User: The target is the epsilon subunit of an archaeal acetyl-CoA decarbonylase/synthase complex: MATDPWQRAEIPGPVKASVITKSDVVVALLKKAKRPILVVGHEAAKMDIGGEKLIDYIIRLAKAKNIPVVATAHTIKEFVDRGYTPAAWMPAVDIGQRLLDPEWKGLDGQGQYDLALFVGMPYYMEWVILASLKHYALNTKTISLDRYFQPHATWSFPNLSVDEYRKRLKEVLEKLGGE
The starting binder is this nanobody: QVQLQESGGGLVQAGGSLRLSCAASGSISSIIFTGWYRQAPGKEREFVAGIDSDGNTPYADSVKGRFTISRDNAKNTVYLQMNSLKPEDTAVYYCAVFVVSRIGSNTKRYKLSFYWGQGTQVTVSS
Where does it sit?

Expert: On a mostly helical face that includes the target's Val93 to Leu100 and Tyr123 to Tyr136, with loop residues Asp101 and His152. Numbering is sequential along each chain, not an antibody scheme. All structures and binding effects here are computed, not measured.

User: Should I28L/L112F be avoided?

Expert: Yes, predicted binding drops. In CDR3, Leu112 lies against the target's Val93, Gly96, Gln97 and Leu100, with a backbone hydrogen bond to Gln97. Phe112 loses Gln97, and the binder's Pro58 leaves the target's Tyr124. CDR1 position 28 makes no lasting contact either way, though neither substitution is isolated.

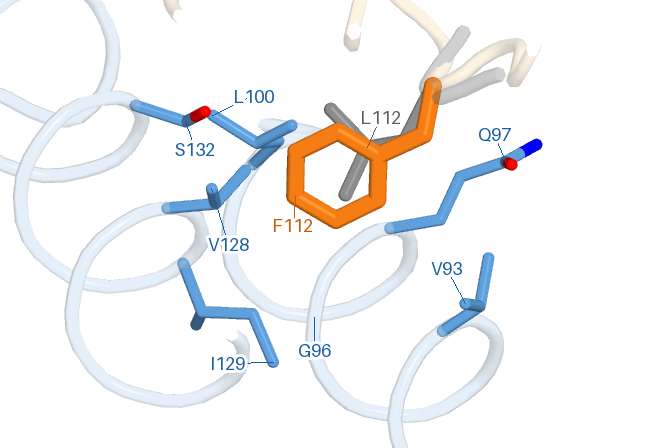
L112F near the target's Val93, Gly96, Gln97 and Leu100, with the old side chain gray, the new one orange and target residues blue. Only one of the repeated predictions is pictured each time, with dashes for its possible hydrogen bonds; the description keeps to bonds found in a majority of the models.

User: How does S29N/D52S change affinity?

Expert: It probably lowers it. Asp52 in CDR2 hydrogen-bonds to the target's Trp127 and His152, whereas the shorter Ser52 only rests against Trp127. The binder shifts, and its Asp54 loses a salt bridge to the target's Lys134. Position 29 in CDR1 stays out of steady contact.

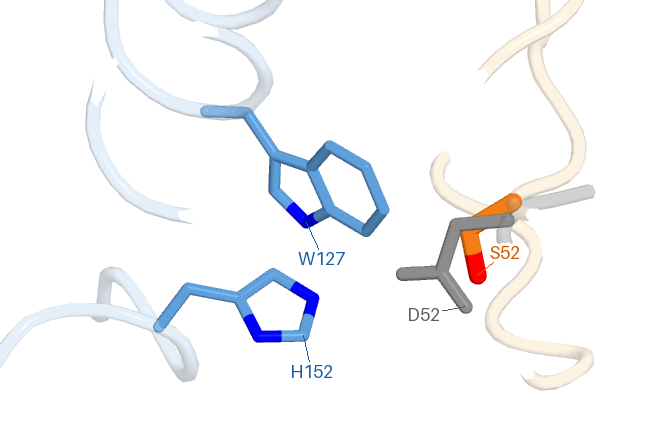
D52S beside the target's Trp127 and His152.

User: Is the D54K/K111L variant a weaker or stronger partner?

Expert: Much weaker, by prediction, with no reliable placement on the target. Asp54 in CDR2 pairs with the target's Lys134, hydrogen-bonds to His135 and touches His152, while Lys111 in CDR3 only grazes Gln97. Repulsion between the new lysine and Lys134 is a plausible cause.

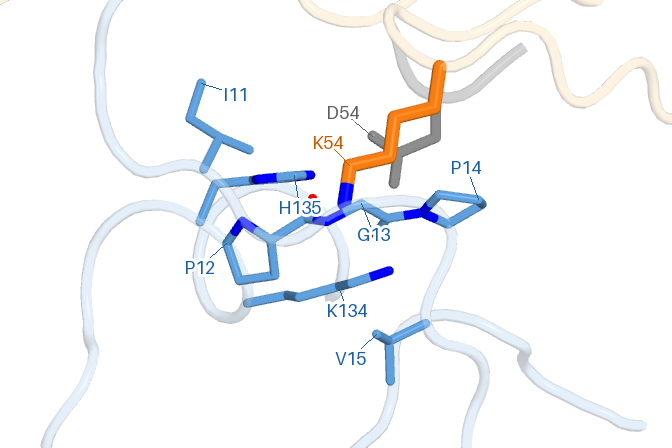
D54K, overlaid on the incumbent's pose, near the target's Lys134 and His135.

User: Should V100L/L112Q be avoided?

Expert: Yes, modelled binding falls sharply. In CDR3, Leu100 keeps valine's contact with the target's Tyr136 and adds Ser132. Gln112 hydrogen-bonds to the backbone of the target's Gln97 but loses Val93, and the binder's Tyr110 leaves the target's Leu100. A polar amide may suit this greasy patch poorly, though either substitution could contribute.

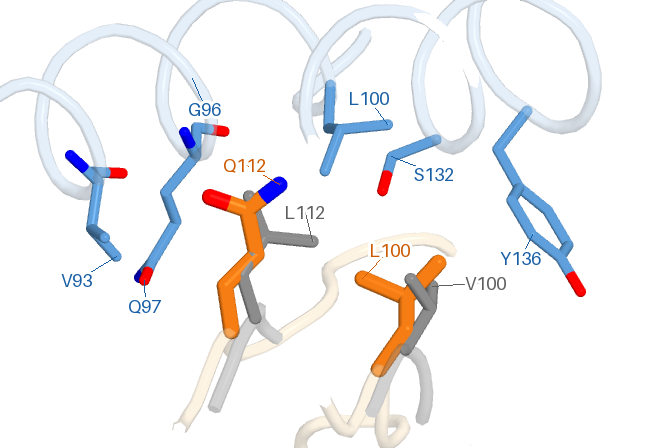
V100L/L112Q with the target's Val93, Gln97, Leu100, Ser132 and Tyr136.

User: What does Y110L do to affinity?

Expert: It probably leaves it about unchanged, so the incumbent stays. Tyr110 in CDR3 touches the target's Leu100 and Tyr136, and leucine keeps only Tyr136. The ring and hydroxyl seem dispensable.

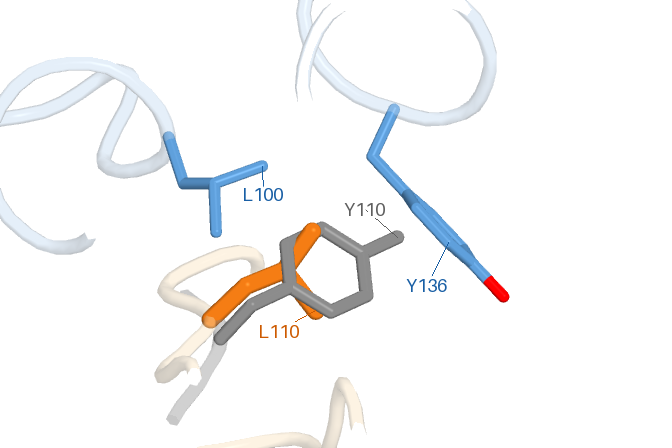
Y110L beside the target's Leu100 and Tyr136.

User: Does D52I make a weaker or stronger partner?

Expert: Weaker, the predictions suggest. Isoleucine touches the target's Trp127 but cannot replace aspartate's hydrogen bonds to it and His152. The pose moves, separating the binder's Ile32 from Ser132, Phe33 from Trp127 and Asp54 from Lys134. As with serine, the missing carboxylate may be what unsettles the neighbors.

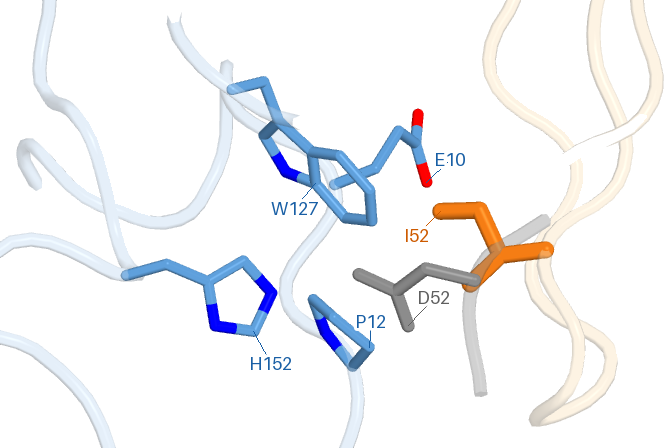
D52I beside the target's Trp127 and His152.

User: Should P58Y/T107R be avoided?

Expert: Yes, computed binding drops steeply. Pro58 in CDR2 sits against the target's Tyr124 and Trp127, and the bulkier tyrosine retains only Trp127. The binder shifts, bringing its framework Tyr37 onto Tyr124 but breaking the bonds from Asp52 to Trp127 and from Asp54 to Lys134 and His135. Position 107 in CDR3 has no stable contact either way, so crowding at 58 seems the likelier cause.

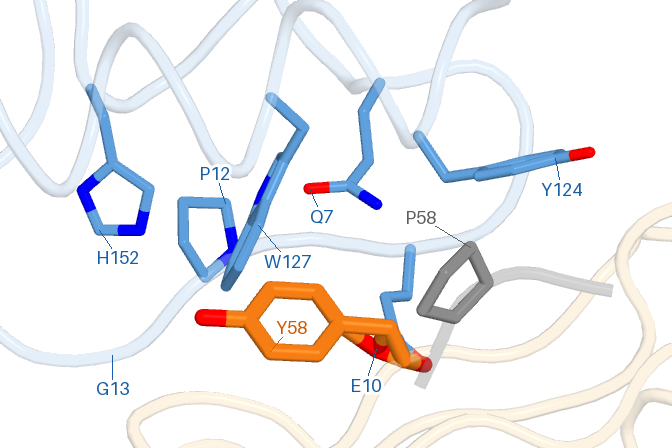
P58Y near the target's Tyr124, Trp127 and His152.

User: How does T107P/K108R affect affinity?

Expert: It probably raises it, and this variant becomes the incumbent. Position 107 still lacks steady contact, and Arg108, like the lysine, only brushes the target's Pro102. The pose changes, and the binder's Asp54 loses its hydrogen bond to His135. The contacts don't explain the gain, though proline might stiffen CDR3.

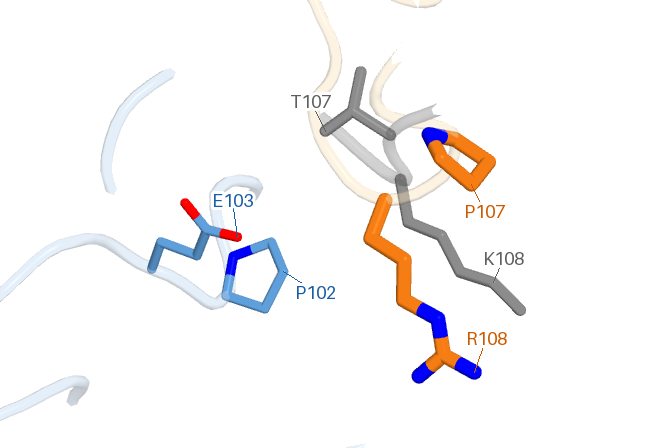
T107P/K108R near the target's Pro102 and Glu103.

User: On that background, is L112F alone weaker or stronger?

Expert: Weaker, as modelled. Phenylalanine keeps leucine's contacts with the target's Gly96, Gln97 and Leu100 and adds Val93 and Ser132, but the binder moves. The ring may be too bulky here despite touching more.

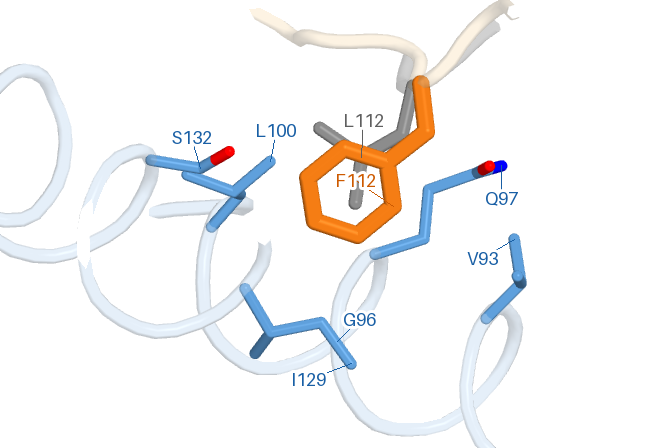
L112F among the target's Val93, Gly96, Gln97, Leu100 and Ser132.

User: Should V99T be avoided?

Expert: No, it boosts predicted binding and joins the incumbent. Neither side chain at this CDR3 position steadily touches the target. Threonine adds a hydroxyl to a similar shape, so any effect is presumably indirect.

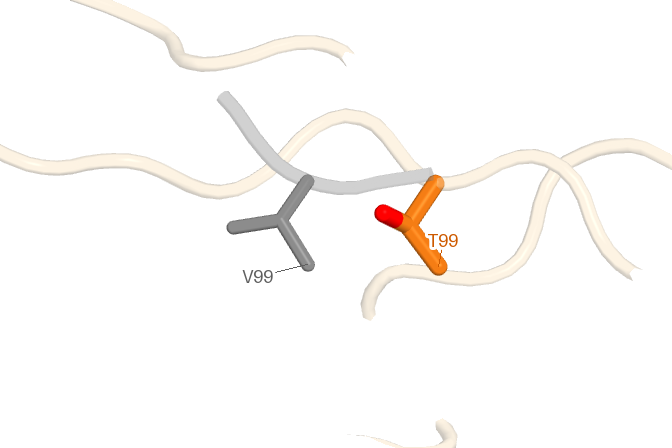
V99T, with no target residue close enough to be drawn.

User: How does F33K/N56S change affinity?

Expert: It probably lowers it greatly, and no dependable pose emerges. Phe33 in CDR1 covers the target's Trp127 and Val128, while the incumbent's Asn56 in CDR2 touches Trp127 and hydrogen-bonds to Lys16. A charge on that hydrophobic surface could be costly, but this round cannot separate the substitutions.

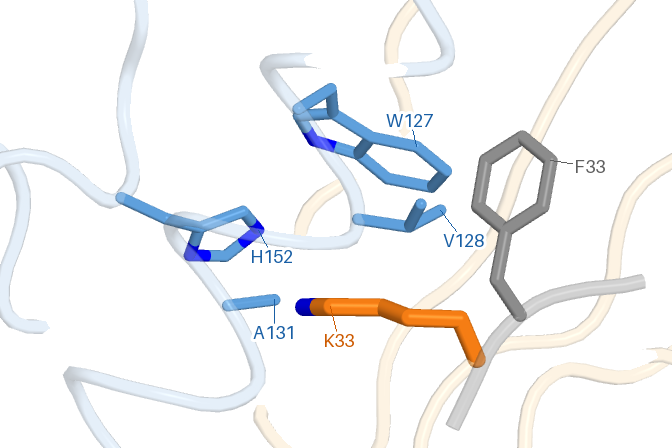
F33K near the target's Trp127 and Val128.

User: Is D52K/R109N a weaker or stronger partner?

Expert: Far weaker in prediction, again without a trustworthy pose. Lysine cannot accept hydrogen bonds as Asp52 can from the target's Trp127 and His152. Neutral asparagine cannot reproduce the salt bridges from Arg109 in CDR3 to the target's Asp101 and Glu103. Either loss could matter.

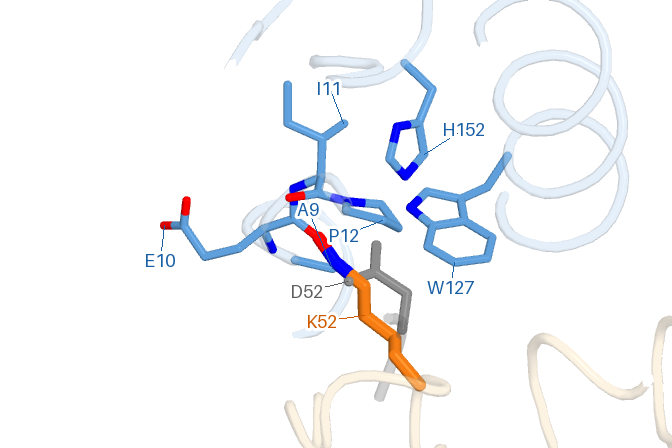
D52K near the target's Trp127 and His152.

User: Should K111H/L112D be avoided?

Expert: Yes, expected binding falls heavily. His111 gains a hydrogen bond to the target's Gln97, but Asp112 only skims the patch that leucine fills and loses its backbone bond to Gln97. The pose shifts, and the binder's Pro107 loses contacts it has by now formed with the target's Pro102 and Glu103. As with glutamine, polarity at 112 may be the problem.

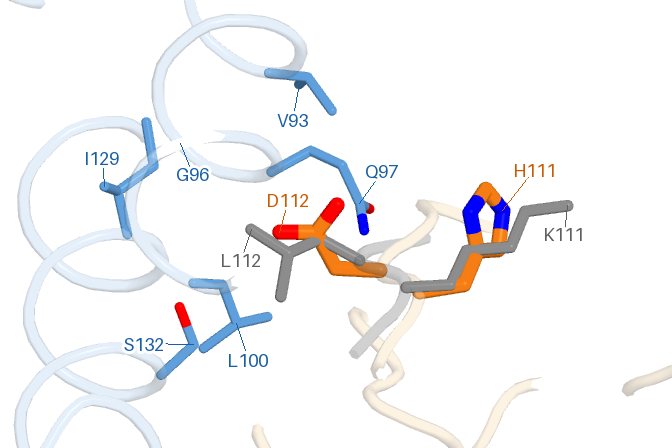
K111H/L112D near the target's Val93, Gly96, Gln97 and Leu100.

User: What does F98Y do to affinity?

Expert: It probably lowers it a great deal. Both rings at this CDR3 position rest on the target's Val128, so the contacts don't account for it. Perhaps the added hydroxyl is buried without a partner.

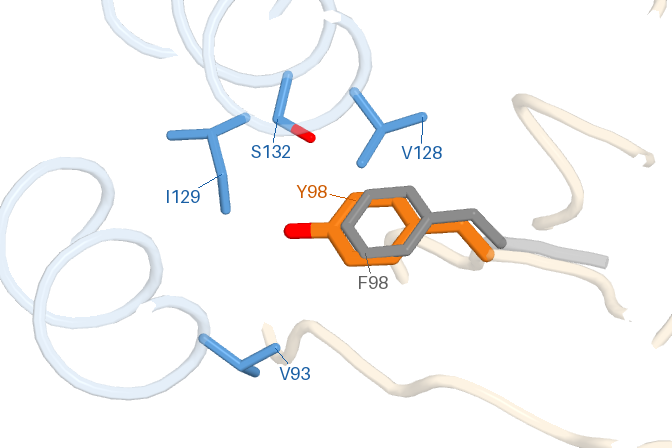
F98Y near the target's Val93, Val128 and Ile129.

User: Is N56G/F114Y a weaker or stronger partner?

Expert: Stronger, according to the predictions, and it becomes the incumbent. Gly56 gives up the hydrogen bond to the target's Lys16 and scarcely meets Trp127, while the CDR3 ring at 114 moves from the target's Met125 to Val93. As the binder resettles, its Pro58 reaches Tyr123 and its Phe98 gains Tyr124 and Met125. Its Val100 leaves Ser132, Pro107 leaves Pro102, and Arg109 packs less against Asp101 while keeping the salt bridge. Better seating around Phe98 may explain the gain, but neither substitution can be credited alone.

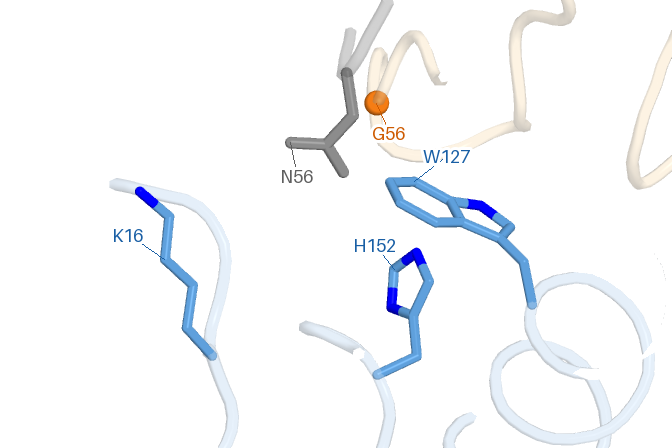
N56G near the target's Lys16, Trp127 and His152.

User: Which design is best overall?

Expert: The one carrying N56G/V99T/T107P/K108R/F114Y, which is predicted to bind far better than the start, with a confidently modelled interface: QVQLQESGGGLVQAGGSLRLSCAASGSISSIIFTGWYRQAPGKEREFVAGIDSDGGTPYADSVKGRFTISRDNAKNTVYLQMNSLKPEDTAVYYCAVFTVSRIGSNPRRYKLSYYWGQGTQVTVSS

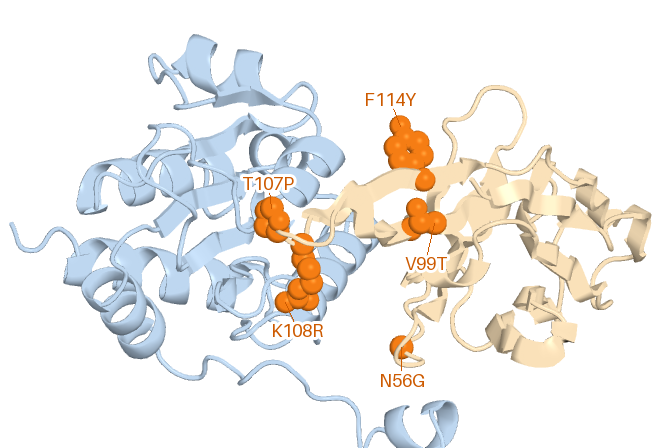
The final complex, with the target pale blue, the binder pale orange and side chains that differ from the start as orange spheres.

User: What does this target want from a binder?

Expert: The predictions favor a hydrophobic core: the binder's Phe33, Tyr37, Phe47, Pro58 and Phe98 over the target's Tyr123 to Val128, and Leu112 by Val93 and Gly96. Around it, they favor the binder's Asp52 facing Trp127 and His152, Asp54 near His135, and Arg109 opposite Asp101. Position 110 tolerates leucine, and the gains come with substitutions at or beyond the edge of the interface.

They disfavor tyrosine at 98, phenylalanine at 112 and replacing Asp52. On the less certain evidence of paired substitutions, they also argue against lysine at 33 or 54, tyrosine at 58 and polar side chains at 112.